User: The target is a bacterial PhoU domain-containing protein, and the binder is a nanobody.

Target sequence: MLKVSASQRAAMSIAVDARRARELADAIHPELRAQGPDVMKAYAEDVAHGTILDTITQCYARGIRDKDQILNLCYIRFIINADVFKHESFAYILNNGLMHPYAKARHLILSFFAINAMRAGA

Starting nanobody: QVQLQESGGGLVQAGGSLRLSCTASGRTFSIKSMGWFRQAPGKDREFVAAIPLFFNITDNAGSVKGRFTISRDNAKNTVYLQMNSLKPEDTAVYYCAASRNYLSNRPEDYDYWGQGTQVTVSS

Predicted structure:
Amino acid sequence: MLKVSASQRAAMSIAVDARRARELADAIHPELRAQGPDVMKAYAEDVAHGTILDTITQCYARGIRDKDQILNLCYIRFIINADVFKHESFAYILNNGLMHPYAKARHLILSFFAINAMRAGA
Amino acid sequence: QVQLQESGGGLVQAGGSLRLSCTASGRTFSIKSMGWFRQAPGKDREFVAAIPLFFNITDNAGSVKGRFTISRDNAKNTVYLQMNSLKPEDTAVYYCAASRNYLSNRPEDYDYWGQGTQVTVSS
């Protein structure tokens, strides 16, 4: 093959990201279990691993690459038992085209804390 | 049910550094975050910094951002406040606090409080 097309380059990038996502899931799954055993004990190993992998994949698709942010978003997903990236409460942050992905992730995480504090204070 | 023990306070010259420690003991399983507040004479208690025990993120008051760093060691049930570039305005009693909330900068969200440790920054 003498040339690599735009669609071939995209496919190669997706394959690299899929491998990196699997490697990261293997690395952060035990960290999540150590940090929050009470939350994580509700989830079987294979179910939790698949959820972590899906969350990483969604993060990579959005340019979110920071390990700590990804770990935090995984843990939030387990706490709320729902896909953070499809949650209407976060749509304002997700749709801000002027915000860098790192800043979006940080605001997402801080918004979870604000919502959770309001619920505790009822 | 939860006891908080601060250490590391003292007298330091302006521009200097101190590291505060706070160790939680007792029934700590319900604690989700810890933080530091301070109170100067004649002033209200002021938020300094907080850290959730289960997330890799921190919250700092604007007045100390870039100078103070909060961190944790969950194996020791301990949080730390590294205070750099200290100013006379930082002089206060520093209180460690623990919360059942994941993260908060409001003192009313904190369930347990230490006795406080004096920090005095001389000019």

What is the site like?

Reply: It is a mostly helical surface, with hydrophobic target residues such as Y75, I76, I79, F112 and F113 alongside polar E31, Q35, D68 and N72. The nanobody meets it through CDR2 and CDR3. Numbering runs sequentially along each chain, rather than by an antibody scheme. All structures and outcomes here are computed predictions, untested by experiment.

User: Each round edits the best design so far, the parent sequence. Round 1 is N56R in CDR2. N56 rests against target D68 and hydrogen-bonds to it, with a backbone hydrogen bond to target N72. What happens?

Reply: Predicted binding is greatly improved, and N56R is carried forward. R56 keeps the backbone bond, lies against target D68 and L71, and forms salt bridges with E31 and D68. Pairing a long, positive side chain with these acids probably outweighs the nearby positive charge of target K67.

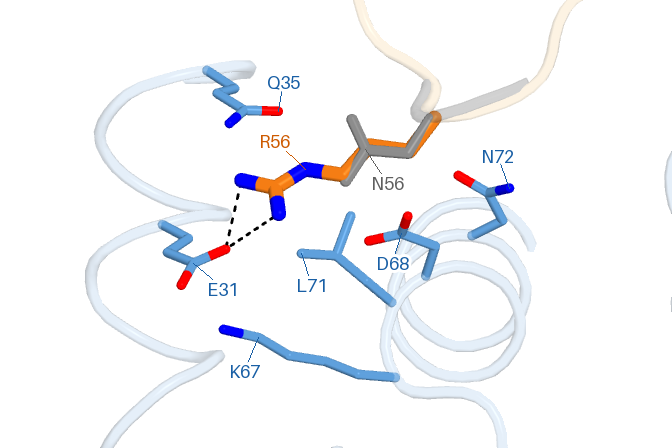
N56R near target E31, K67, D68, L71 and N72, with the old side chain gray, the new one orange and target residues blue. Throughout, dashed lines are the polar contacts of just the one model drawn; only those that persist from model to model count as bonds in the text.

User: Round 2 is L53R, at a CDR2 residue with no lasting target contact.

Reply: Predicted binding is essentially unchanged, so the parent sequence stays. R53 makes no stable contact either. Binder I57 loses touch with target R106 and I109, and binder T58 loses its backbone bond to target R106, suggesting these contacts are dispensable.

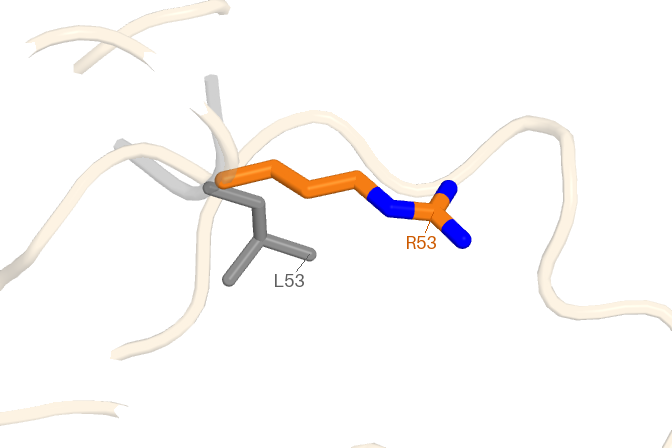
L53R, with no target residue near enough to draw.

User: What about P107L in round 3? This CDR3 proline has no regular partner on the target.

Reply: The edit leaves predicted binding about the same and is not kept. Leucine also stays clear of the target, which may explain the tolerance.

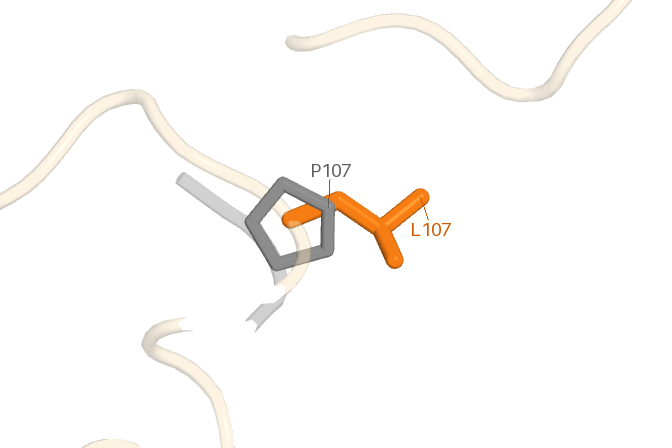
P107L, with no target residue within drawing range.

User: Round 4 tries Y102F in CDR3, where the tyrosine sits against target F112, F113 and N116.

Reply: This is predicted to weaken binding, and tyrosine stays. Phenylalanine touches the same residues, so the contacts don't explain the loss. The missing hydroxyl may matter, although no hydrogen bond is identified for it.

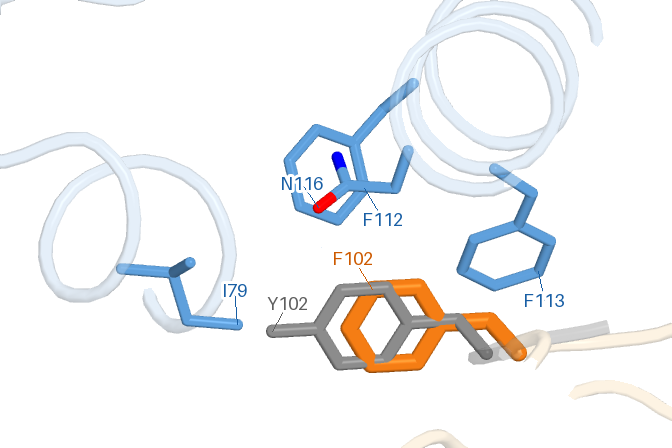
Y102F beside target I79, F112, F113 and N116.

User: Round 5 combines P52S and R56D in CDR2 with R106Y in CDR3. Binder P52 and R106 lack consistent contacts, while R56 pairs with target E31 and D68.

Reply: Predicted binding is sharply reduced, with no reliable placement of the nanobody. Aspartate would face acids that repel it, and losing proline could loosen CDR2, but the edits' effects cannot be separated. All are dropped.

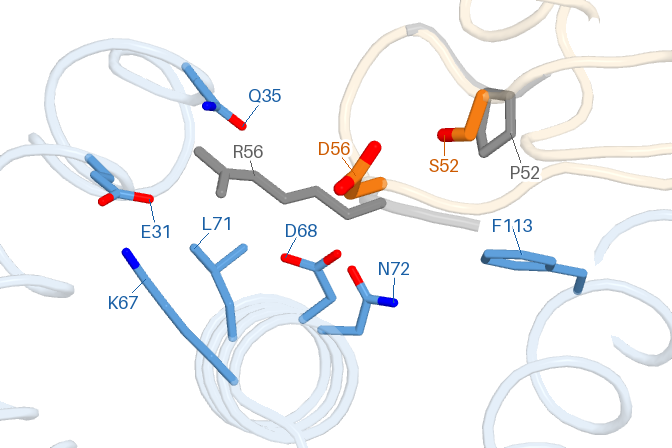
R56D and P52S overlaid on the parent pose, near target E31, D68, N72 and F113.

User: Round 6 is F55V. This CDR2 ring nestles among target N72, Y75, I76, I79 and F113.

Reply: The edit is predicted to weaken binding severely and is discarded. No dependable complex emerges. Valine is hydrophobic but probably too small to span the surface that the ring covers.

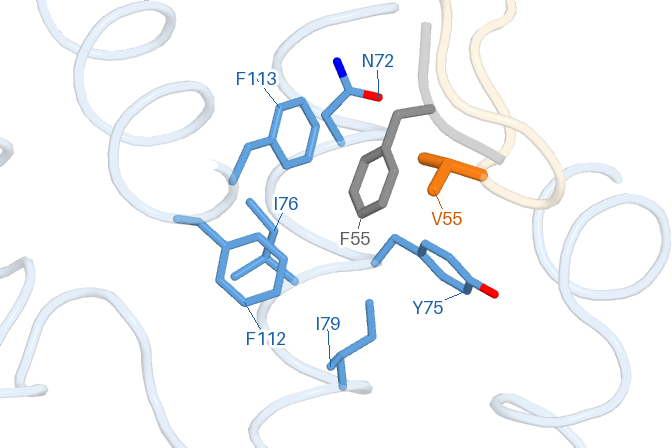
F55V overlaid on the parent pose, among target N72, Y75, I76, I79 and F113.

User: In round 7, Y102L replaces the ring lying against target F112, F113 and N116. How does it fare?

Reply: Predicted binding is strongly reduced, and the binding arrangement becomes uncertain, so Y102 remains. Since phenylalanine costs less than leucine, a flat aromatic ring seems to suit the target's neighboring phenylalanines.

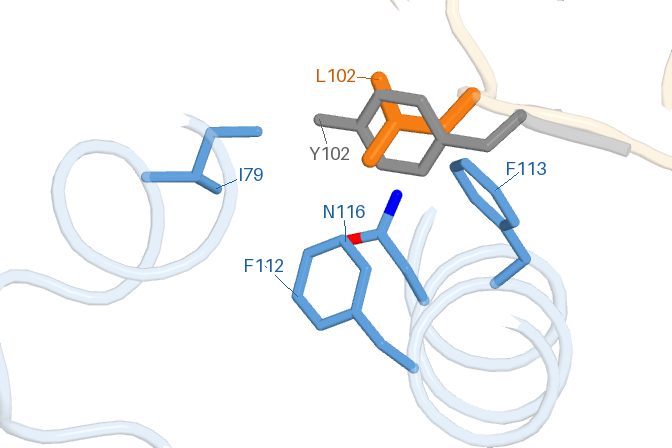
Y102L near target I79, F112, F113 and N116.

User: Round 8 makes F55S, R56K and I57L in CDR2. F55 covers the patch around target I76, R56 bridges to E31 and D68, and I57 touches target R106, I109, L110 and F113.

Reply: Together they are predicted to weaken binding greatly, leaving no trustworthy pose, and none is retained. Given the valine result, serine at 55 could be enough to explain this. Whether lysine can replace arginine remains open.

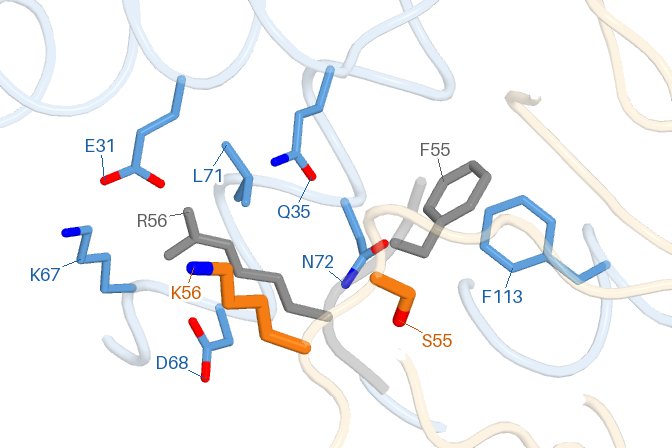
R56K and F55S near target E31, D68, L71, N72 and F113.

User: Round 9 is F55L alone, changing the ring that contacts target N72, Y75, I76, I79 and F113.

Reply: Predicted binding is again much reduced, with no well-defined complex, and F55 stays. Leucine is larger than valine yet still falls short, suggesting that the patch needs an aromatic ring's breadth and shape.

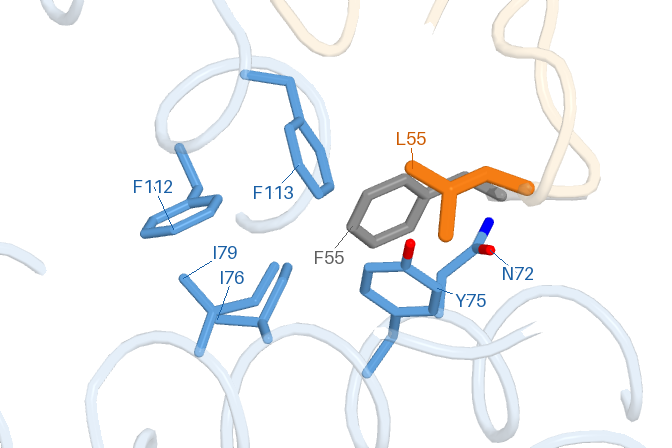
F55L among target N72, Y75, I76, I79, F112 and F113.

User: And R56L in round 10? The arginine pairs with target E31 and D68 and leans on L71.

Reply: It is predicted to weaken binding drastically and is rejected. The nanobody has no convincing position. Leucine offers the acids neither charge nor side-chain hydrogen bonds, which may be why even the starting asparagine supports a pose where leucine does not.

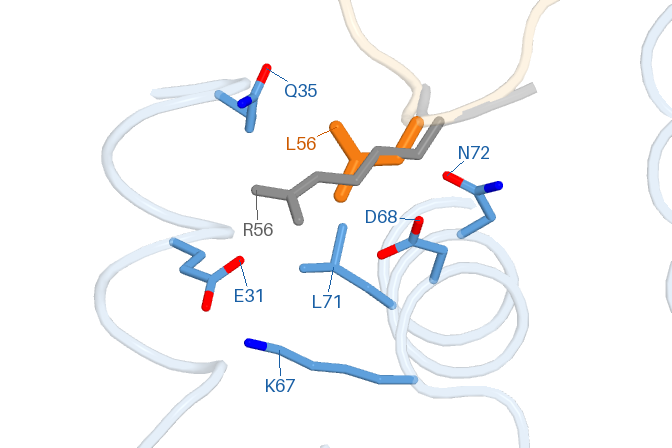
R56L near target E31, K67, D68, L71 and N72.

User: Round 11 brings F54V, I57G and Y102P. F54 in CDR2 only grazes target Q35 and Y75, I57 meets target R106, I109, L110 and F113, and Y102 meets F112, F113 and N116.

Reply: Predicted binding is heavily reduced, with no credible docking, so the parent sequence stands. Proline removes the ring at 102 and constrains the backbone, while glycine removes the side chain at 57. Any of the edits could contribute.

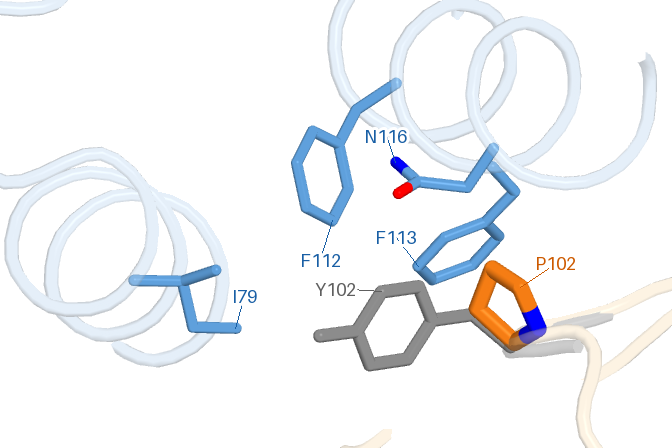
Y102P overlaid on the parent pose, beside target I79, F112, F113 and N116.

User: Round 12 has P52I, I57D and L103W. P52 makes no persistent contact, I57 touches target R106, I109, L110 and F113, and L103 in CDR3 touches F113.

Reply: The set is predicted to weaken binding substantially and is not adopted. The pose is unreliable. Aspartate would put charge against a largely hydrophobic surface, and tryptophan might crowd target F113, but neither is tested alone.

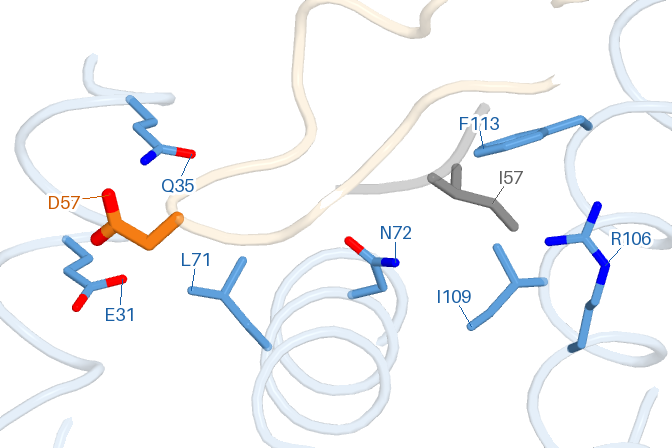
I57D overlaid on the parent pose, near target N72, R106, I109 and F113.

User: Round 13 makes R100N, Y102F and D109K in CDR3. Of these, only Y102 consistently touches the target, at F112, F113 and N116.

Reply: Predicted binding is greatly reduced, and the edits are dropped. F102 keeps those neighbors and adds target I79, K109 hydrogen-bonds to the backbone of target A117, and N100 has no stable partner. These contacts don't explain the decline. It exceeds that of Y102F alone, so the other edits probably contribute, perhaps by disturbing the loop.

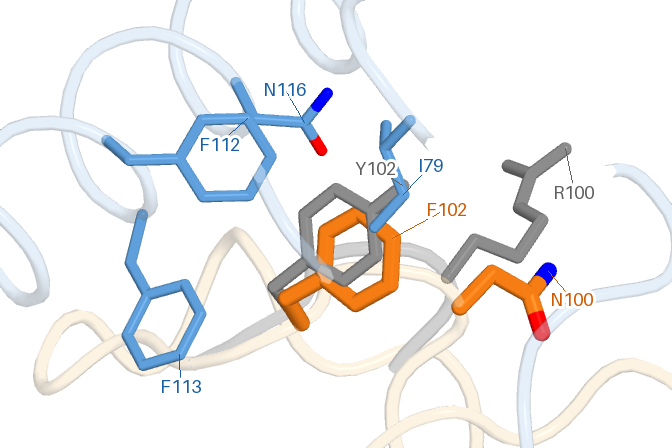
Y102F and R100N, with target I79, F112, F113 and N116.

User: Round 14 combines S33G in CDR1 with L53R and F54I. S33 and L53 have no lasting contacts, and F54 brushes target Q35 and Y75.

Reply: Predicted binding is improved, and this becomes the parent sequence. I54 settles against target Y75, while G33 and R53 have no stable partners. Binder F55 gains target F112, and framework N74 hydrogen-bonds to target Q35. R56 is no longer close to target K67, and I57 loses target R106 and I109. CDR2 may be sitting more snugly, but no single edit earns the credit, and L53R alone is neutral.

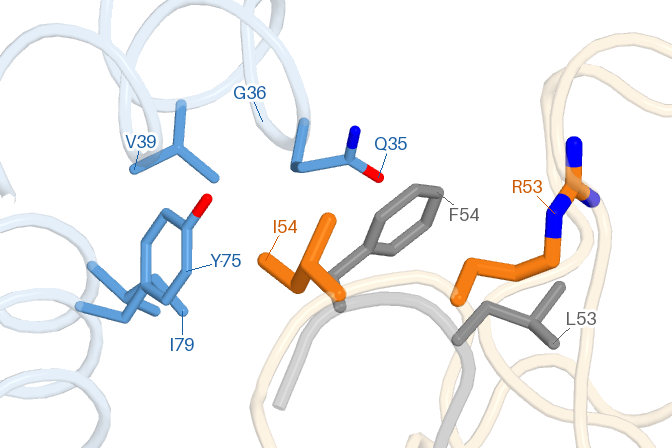
F54I and L53R, with target Q35, G36, V39, Y75 and I79.

User: Round 15 tries R56I, Y102R and L103D. R56 pairs with target E31 and D68, Y102 now touches I79, F112, F113 and N116, and L103 touches F113.

Reply: These are predicted to weaken binding severely, with no dependable pose, and are discarded. The likely trouble is mismatched chemistry: a hydrophobic residue faces the acids while charged ones face the aromatic patch. Their individual shares are unknown.

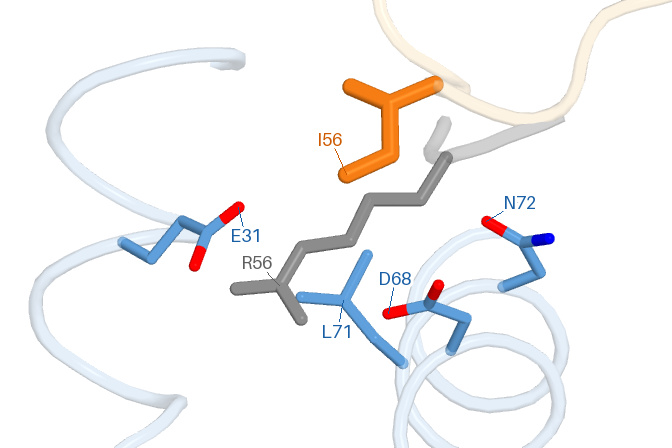
R56I overlaid on the parent pose, near target E31, D68, L71 and N72.

User: Round 16 is I54H, R56N and L103Y. I54 rests on target Y75, R56 bridges to E31 and D68, and L103 contacts F113.

Reply: Predicted binding is markedly reduced and the placement is unresolved, so none is kept. Restoring asparagine gives up the salt bridges. However, the starting design has a pose with N56, so the other changes probably matter too.

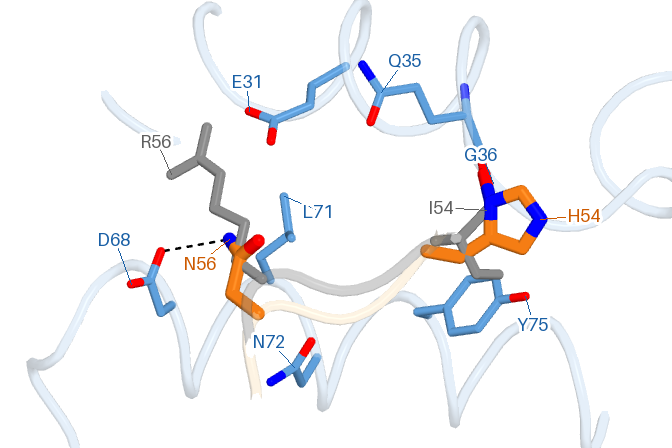
R56N and I54H near target E31, Q35, D68, N72 and Y75.

User: Round 17 is I57S. In this parent sequence, I57 touches target F113.

Reply: Serine is predicted to weaken binding, so isoleucine stays. S57 still touches F113 and adds a hydrogen bond to target N72, while binder Y102 loses target I79. The new bond apparently does not make up for reduced hydrophobic packing.

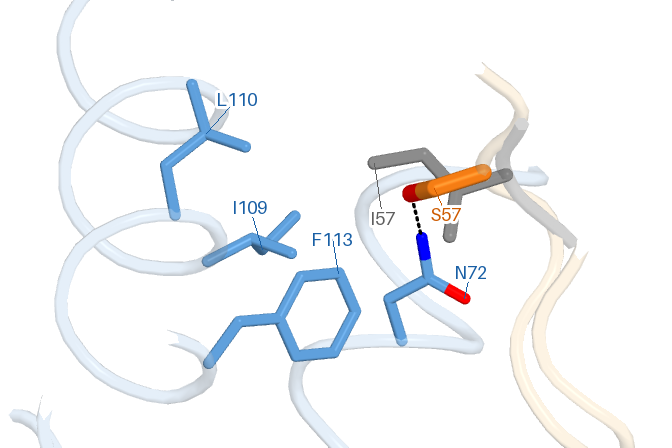
I57S near target N72, I109, L110 and F113.

User: Which design is best overall?

Reply: The round 14 design, carrying S33G, L53R, F54I and N56R, whose predicted binding is greatly improved over the start. Its interface is confidently modelled and also includes binder N101 against target A117.

Final nanobody: QVQLQESGGGLVQAGGSLRLSCTASGRTFSIKGMGWFRQAPGKDREFVAAIPRIFRITDNAGSVKGRFTISRDNAKNTVYLQMNSLKPEDTAVYYCAASRNYLSNRPEDYDYWGQGTQVTVSS

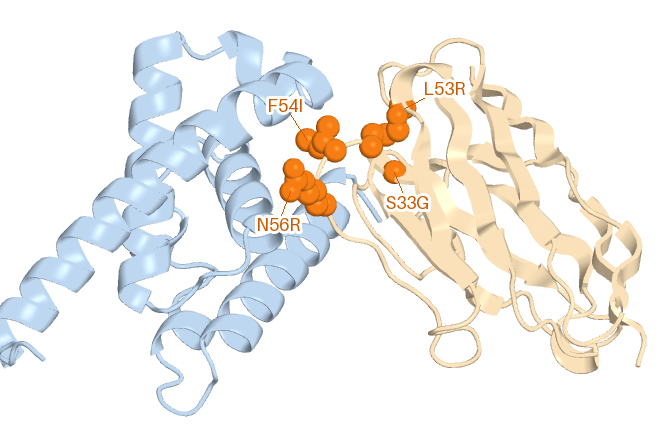
The final complex, with the target pale blue, the binder pale orange and side chains that differ from the start as orange spheres.

User: What does this target want from a binder?

Reply: The predictions favor an interface carried by binder positions 55, 56 and 102. They prefer phenylalanine at 55 against target Y75, I76, I79, F112 and F113, arginine at 56 to pair with target E31 and D68, and tyrosine at 102 against target I79, F112, F113 and N116.

Around these, they favor isoleucine over serine at 57, beside target F113. Isoleucine at 54 and leucine at 103 fit their hydrophobic neighbors, though neither position is tested alone. Binder positions 53 and 107 tolerate the edits tried singly.

The predictions argue against aliphatic replacements for the rings at 55 and 102, removing the hydroxyl at 102, and leucine at 56. On the weaker evidence of combined edits, they also disfavor an acid at 56 and charged side chains facing the hydrophobic patch around target F113.